# A nanobody against a DUF4258 protein from Methanococcoides

Where helices, strands and loops meet, a binder must cover greasy side chains while finding partners for exposed backbone groups and nearby acids. This was the problem posed by a site on a DUF4258 domain-containing protein from Methanococcoides, whose sequence here may represent a single domain.

Target sequence: MNIKEFQELLSSIEIYDLIFTDHFKMRVEGRELKQFADIDQLHAILTTEVPKGIVNQEDNKFKIIYGINDKYDAILICAVRSESPVRISLITCIKQEANRRVK

Starting nanobody: QVQLQESGGGLVQAGGSLRLSCAASGRTSSINTMGWFRQAPGKEREFVAAINGRGSYTKYVDSVKGRFTISRDNSKNTVYLEMNSLKPEDTAVYYCGASSGILLFLSDLDDDYYWGQGTQVTVSS

In silico complex, binder last:
Amino acid sequence: MNIKEFQELLSSIEIYDLIFTDHFKMRVEGRELKQFADIDQLHAILTTEVPKGIVNQEDNKFKIIYGINDKYDAILICAVRSESPVRISLITCIKQEANRRVK
Amino acid sequence: QVQLQESGGGLVQAGGSLRLSCAASGRTSSINTMGWFRQAPGKEREFVAAINGRGSYTKYVDSVKGRFTISRDNSKNTVYLEMNSLKPEDTAVYYCGASSGILLFLSDLDDDYYWGQGTQVTVSS
């Protein structure tokens, strides 16, 4: 799927469409990204917030960029495992300096 | 640069209503979250309300829930605060804030926002 189709998919997802593991939760807590450790907050971010950008890394793998503040972004990596039914795997999230260009 | 201009403050009796406006100009494409803070004399600036870039999610301090409503008009780059059932305790300078960050990451700390000059709200008994 292309980026536009992926954005439309995100706007209508349900919590049960997300593969949210204890491993992912522990990883994001350790990176000062606690908002992604709560599935309700993560779902709200995915469905309501406007990202700075989305990059398709592979056919089914996406990098979503959210602004934290003027200095930092949160980079969420996820994969679409299935479209029927919808299954989205939450792979990792990292904190990155916002003024960095594509590198 | 983003410039923020508040308006709509004034003197009102307890139980009354006011509507604050804040227009953004300059590099408005970098704005995501907008909000309102207030500072009473001799006190620290405190969070009042915020609204996300799409206008679909809002956050309020507990003391104003059910009385204040935040909204935005993105075609005008303007955020509003409708204040109802005003109390003397609401007396403060009200500041408009803007941030490039998403609301769900932002804290109540003012170092995450750019500020306007403020507008005075005075609620008399």

Residues are numbered sequentially along each chain, without an antibody numbering scheme. All structures and outcomes were computed rather than measured, so real binding may differ. In each round, a script made replacements in the incumbent, the best nanobody so far, and the variant was compared with it.

## The rim around target Val50

Round 1 combined R54K and L106P. The binder's Arg54, in CDR2, had rested against target Val50, while Leu106 in CDR3 only grazed target Ile68. Predicted binding was reduced, and the starting design stayed. The variant had no reliable pose. Lysine kept the charge, so either arginine's shape mattered or proline distorted the loop.

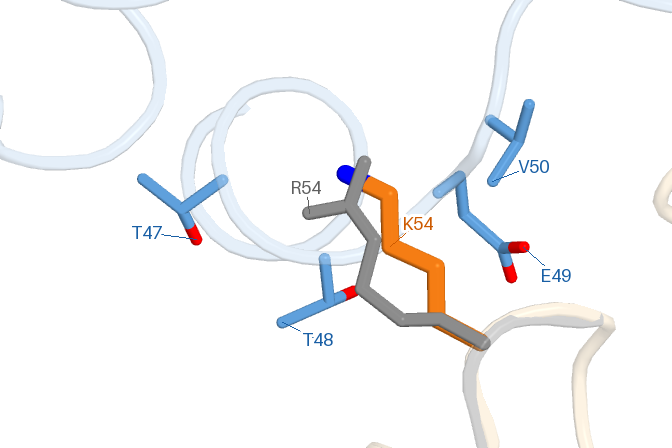
R54K overlaid on the incumbent's pose near target Thr47 to Val50, with the old side chain gray, the new one orange and target residues blue. Only one of the repeated predictions is pictured each time, with dashes for its possible hydrogen bonds; the description keeps to bonds found in a majority of the models.

Round 2 brought N52H, R54Q and I102T. Besides Arg54, these touched Asn52 in CDR2, which hydrogen-bonded to the backbone of target Thr48, and Ile102 in CDR3. That isoleucine lay against target Ile45, Glu49 and Tyr66 and paired backbone to backbone with Gly67. The variant was a poorer predicted binder and could not be placed with confidence. Threonine may have been too polar for that patch, although either CDR2 replacement could also have been responsible.

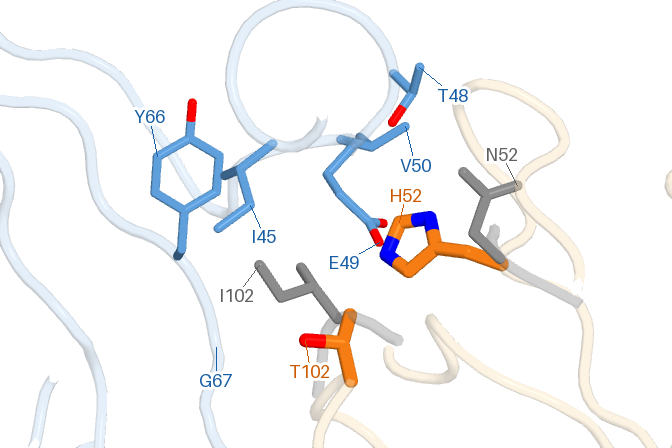
I102T and N52H overlaid on the incumbent's pose near target Ile45, Thr48 and Tyr66.

In round 3, N32K joined R54L and I102Y. Asn32, in CDR1, had hydrogen-bonded to the backbone of target Val50, the residue that Arg54 leaned on. The combination was computed to be unfavorable and gave no trustworthy pose. Lysine might have overshot the backbone partner, and tyrosine might have crowded the space that isoleucine filled.

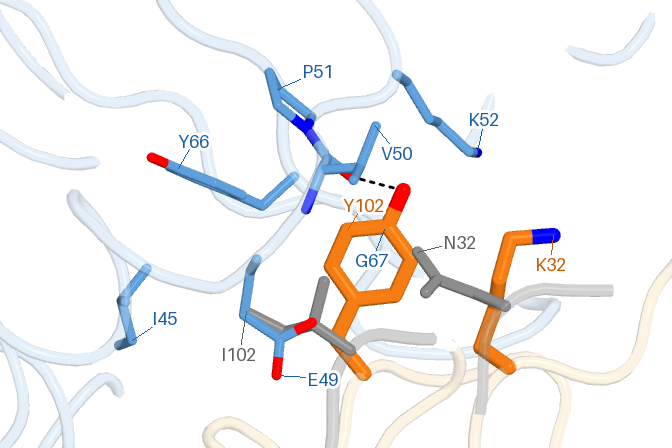
I102Y and N32K near target Ile45, Val50 and Tyr66.

## CDR3 against the target's helices

Round 4 paired T33A with L104M. Thr33 in CDR1 had no consistent target contact, whereas Leu104 in CDR3 covered target Ala44 and Ile45 and hydrogen-bonded through its backbone to Glu49. Predicted binding improved, and this variant became the incumbent.

Met104 packed against target Gln35 and Ile45, and the binder's Phe105 gained a contact with target Leu33. Ala33 in the binder still made no steady contact. Flexible, unbranched methionine may have fitted the helical surface more easily, but an indirect effect of the alanine could not be excluded.

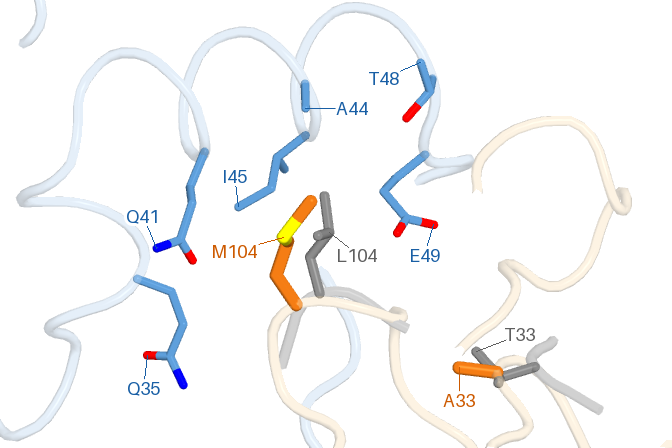
L104M and T33A, with target Gln35, Ala44, Ile45 and Glu49.

Round 5 introduced Y57M, F105L and D111G. Tyr57 in CDR2 had lain on target Thr48. In CDR3, Phe105 had spanned target Leu33, Gln35, Phe36, Ile68 and Ala74, and Asp111 had no stable contact. The result was a better predicted binder, and all three replacements were carried forward.

Met57 still covered Thr48, and Leu105 kept Gln35, Phe36 and Ile68, suggesting that neither position required an aromatic ring. Gly111 made no steady contact, and the binder's Ser100 lost a hydrogen bond to the backbone of target Asp70. These contacts did not explain the gain.

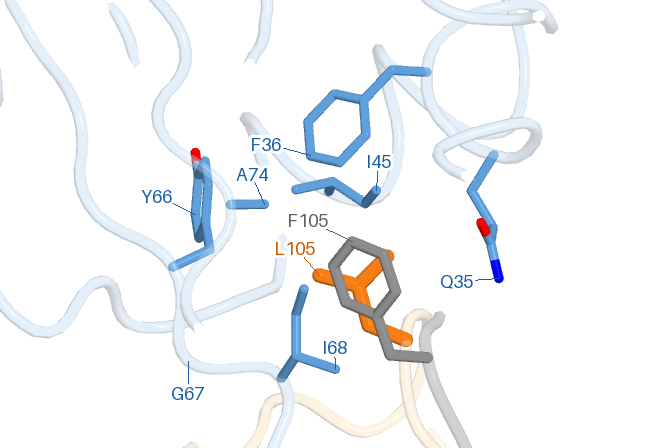
F105L near target Gln35, Phe36, Ile68 and Ala74.

Round 6 tested S100Y with L105R. Ser100 in CDR3 had hydrogen-bonded to target Asp70 and the backbone of Asn69, while Leu105 sat against target Gln35, Phe36 and Ile68. The pair was predicted to be strongly deleterious, and no dependable pose emerged. Arginine would have brought charge to a largely nonpolar patch, and tyrosine's hydroxyl probably lay too far out to substitute for serine's.

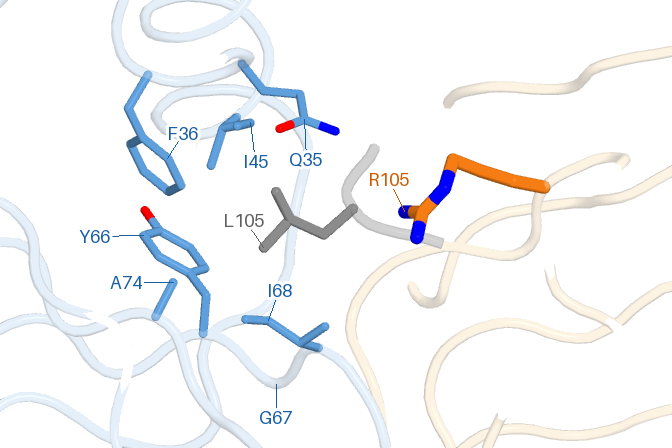
L105R overlaid on the incumbent's pose near target Gln35, Phe36 and Ile68.

## The strand edge and its neighboring loops

Round 7 made N32H, R54N and I102E. Asn32 had bonded to the backbone of target Val50, and Ile102 had covered target Ile45, Glu49 and Tyr66. Arg54, still on Val50, by now also hydrogen-bonded to the backbone of target Thr47. Predicted binding fell sharply, and the pose was uncertain. A glutamate beside target Glu49 would plausibly have been repelled, while asparagine probably lacked arginine's reach.

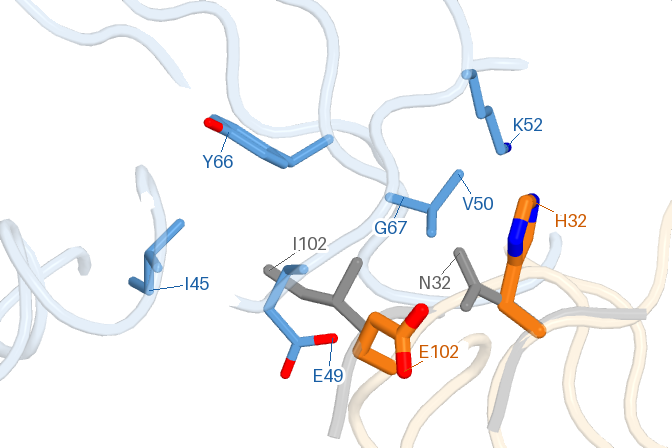
I102E and N32H overlaid on the incumbent's pose near target Ile45, Glu49 and Val50.

In round 8, N32G accompanied L103V. Asn32 had held the backbone of target Val50, and Leu103 in CDR3 had used its own backbone to bond to target Glu49. This variant was a far poorer predicted binder.

It settled in a different pose, with Gly32 just brushing target Ile68 and Asn69. Val103 packed on target Ile45 and Glu49, and its backbone bonded to Gln35. Removing the asparagine side chain may have released an anchor, and the new contacts apparently did not compensate.

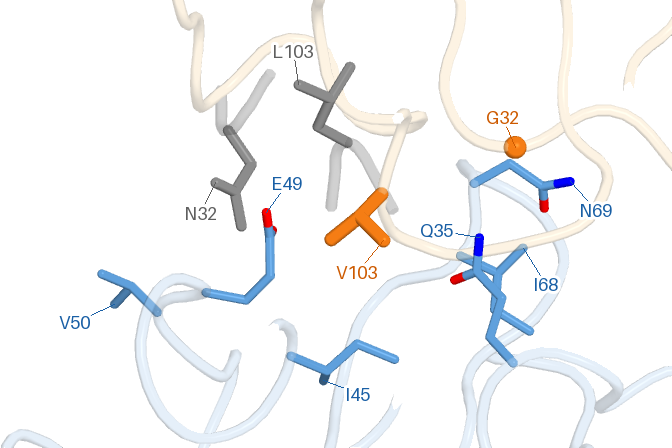
L103V and N32G near target Gln35, Ile45, Glu49 and Ile68.

Round 9 put L103V together with S100N, altering the residues that bonded to target Glu49 and to target Asn69 and Asp70, respectively. The pair was computed to be highly unfavorable and yielded no convincing pose. Asparagine may have been too large for serine's bonding geometry. Valine, which branches close to the backbone, could also have reshaped the loop, a possibility consistent with round 8.

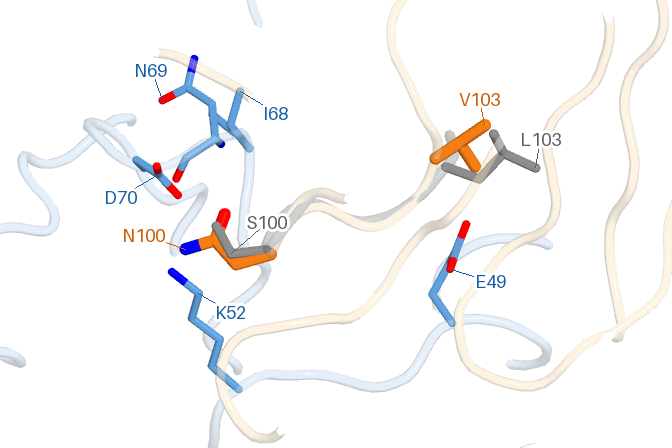
S100N and L103V overlaid on the incumbent's pose near target Glu49, Asn69 and Asp70.

Round 10 combined N32S, I102V and L103T. The old residues had engaged the target's Val50 backbone, its Ile45 and Tyr66 patch, and Glu49, respectively. Although modest in chemical terms, the set was predicted to be very harmful, and the variant could not be positioned reliably. Shortening neighboring anchors together may have loosened the fit, and threonine shared valine's early branching at position 103.

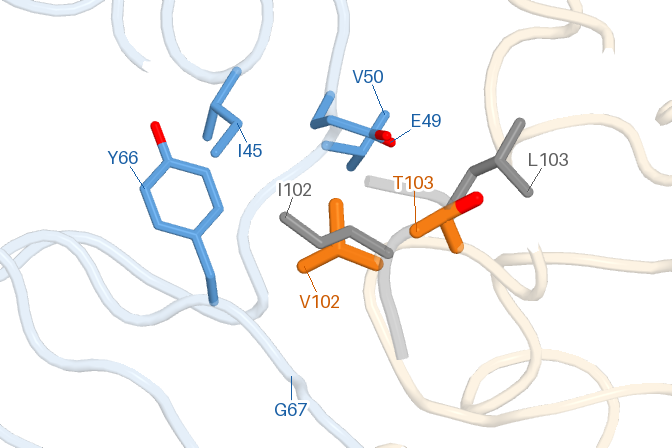
I102V and L103T overlaid on the incumbent's pose near target Ile45, Glu49 and Tyr66.

Round 11 tried S99R with I102V. Ser99 in CDR3 had only skimmed target Ile68, whereas Ile102 was seated against target Ile45, Glu49 and Tyr66. Predicted binding was greatly reduced, again without a credible pose. Valine may have left a gap, or arginine may have found too little room.

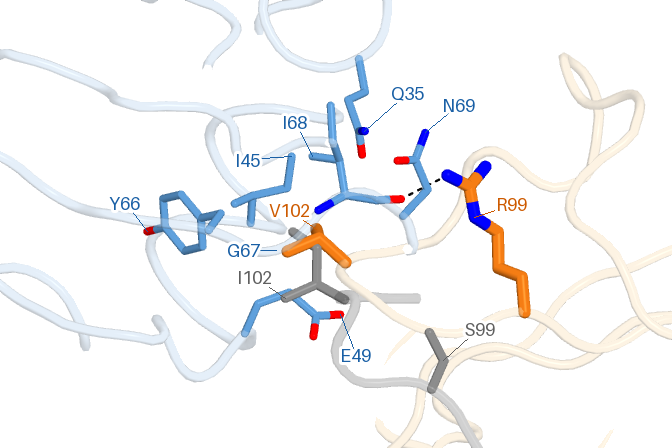
I102V and S99R near target Ile45, Tyr66 and Ile68.

Round 12 consisted of N32S, I102G and L106F. Asn32 had bonded to the backbone of target Val50, Ile102 had paired with target Gly67, and Leu106 had lightly touched target Ile68. The variant was a much poorer predicted binder, with no well-defined pose. Glycine would have removed the side-chain packing at 102 and made its backbone more mobile, though the other replacements may have contributed.

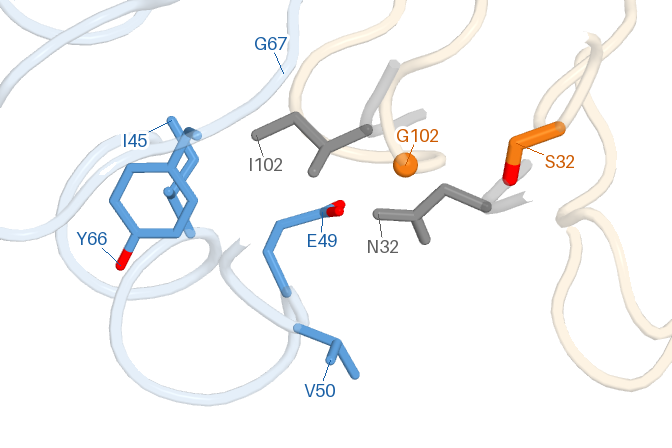
I102G and N32S near target Ile45, Val50, Tyr66 and Gly67.

## The flanks at target Thr48 and Asp70

Round 13 paired G53A with Y114R. Gly53 in CDR2 had made only glancing contact with target Glu49, while Tyr114 in CDR3 both lay against target Asp70 and hydrogen-bonded to it. The pair was predicted to be beneficial and gave a new incumbent.

Ala53 packed against target Val50. Arg114 made no lasting target contact, so there was no evidence of a salt bridge to Asp70. The added methyl group may have filled a small space or steadied CDR2, but its effect was not isolated.

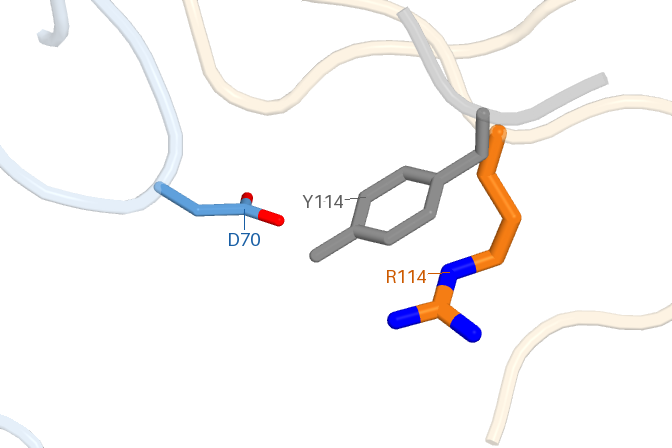
Y114R near target Asp70.

Round 14 made S56T and L106A. Ser56 in CDR2 was by then only grazing target Thr48, as Leu106 was target Ile68. Predicted binding was essentially unchanged, and the incumbent stayed.

Both new residues kept those faint contacts. The binder's Ser100 regained its bond to the backbone of target Asp70, while Met104 lost its packing on target Glu49. Positions 56 and 106 appeared peripheral enough to accept these replacements.

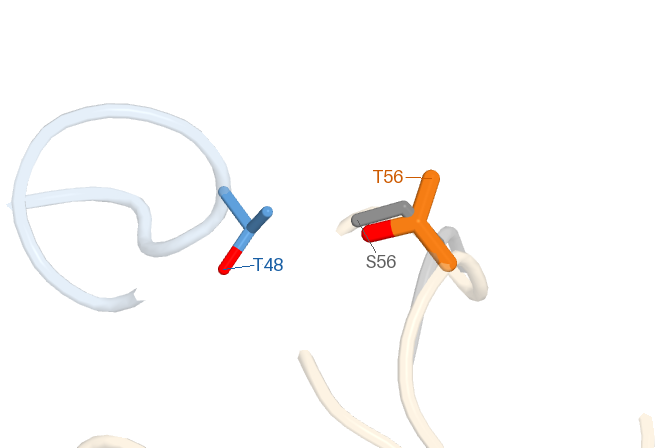
S56T near target Thr48.

## Where CDR2 and CDR3 grip the site

Round 15 brought R54M and G101L. Arg54 had bonded to the backbone of target Thr47 and covered Val50, and Gly101 in CDR3 had just skirted target Gly67, Ile68 and Asn69. The combination was computed to be strongly unfavorable and left the pose unresolved. Methionine's side chain could not donate arginine's hydrogen bond, and leucine may have collided with the target where glycine allowed a close approach.

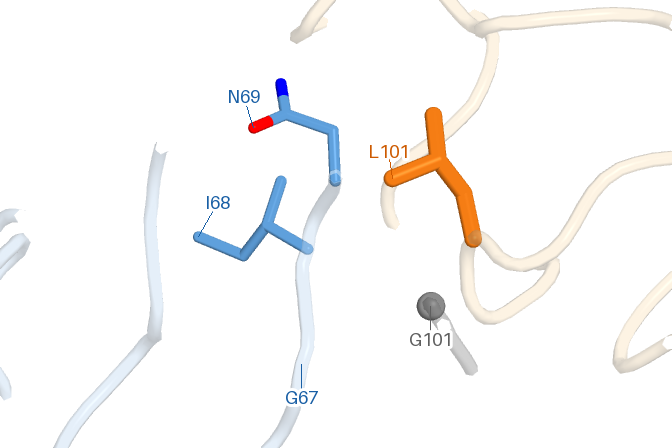
G101L near target Gly67, Ile68 and Asn69.

Round 16 combined N52S, R54L and M104D. Asn52 and Arg54 had bonded to the backbones of target Thr48 and Thr47, respectively. Met104 had lain across target Gln41, Ala44, Ile45 and Glu49, with backbone bonds to Gln35 and Glu49. Predicted binding was severely reduced, and no pose could be trusted. Aspartate probably suited neither the nonpolar helix face nor the nearby glutamate, and the CDR2 bonds may have been lost too.

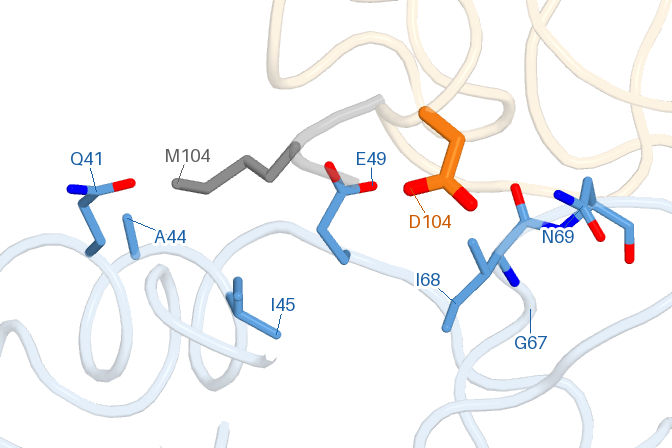
M104D overlaid on the incumbent's pose near target Gln41, Ala44, Ile45 and Glu49.

## The whole interface

The best design came from round 13 and carried T33A, G53A, Y57M, L104M, F105L, D111G and Y114R. It was a far better predicted binder than the start, with a confidently modelled interface.

Final nanobody: QVQLQESGGGLVQAGGSLRLSCAASGRTSSINAMGWFRQAPGKEREFVAAINARGSMTKYVDSVKGRFTISRDNSKNTVYLEMNSLKPEDTAVYYCGASSGILMLLSDLDGDYRWGQGTQVTVSS

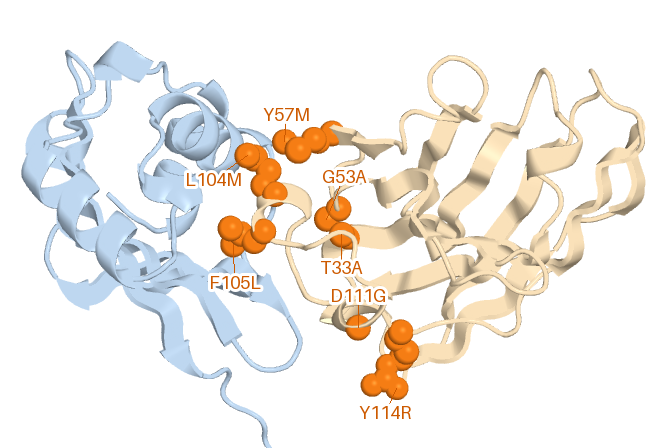
The final complex, with the target pale blue, the binder pale orange and side chains that differ from the start as orange spheres.

The predictions favored a nonpolar CDR3 core. Binder Ile102 covered target Ile45 and Tyr66 while pairing with Gly67, Leu103 offered its backbone to Glu49, Met104 lay along the helix, and Leu105 met Phe36 and Ile68.

Around that core, they favored polar side chains of suitable reach: binder Asn32, Asn52 and Arg54 for the target backbone at Val50, Thr48 and Thr47, and Ser100 for Asp70. The nonpolar Ala53 and Met57 covered target Val50 and Thr48. Every variant that altered binder position 32, 52, 54, 100, 102 or 103 was a poorer predicted binder, whereas 56, 106 and 114 tolerated some change.

The predictions argued against charge at 102, 104 or 105, bulk at 99 to 101, early branching at 103, and any resizing of Ile102. Because replacements always came in groups, each of these preferences remained an inference.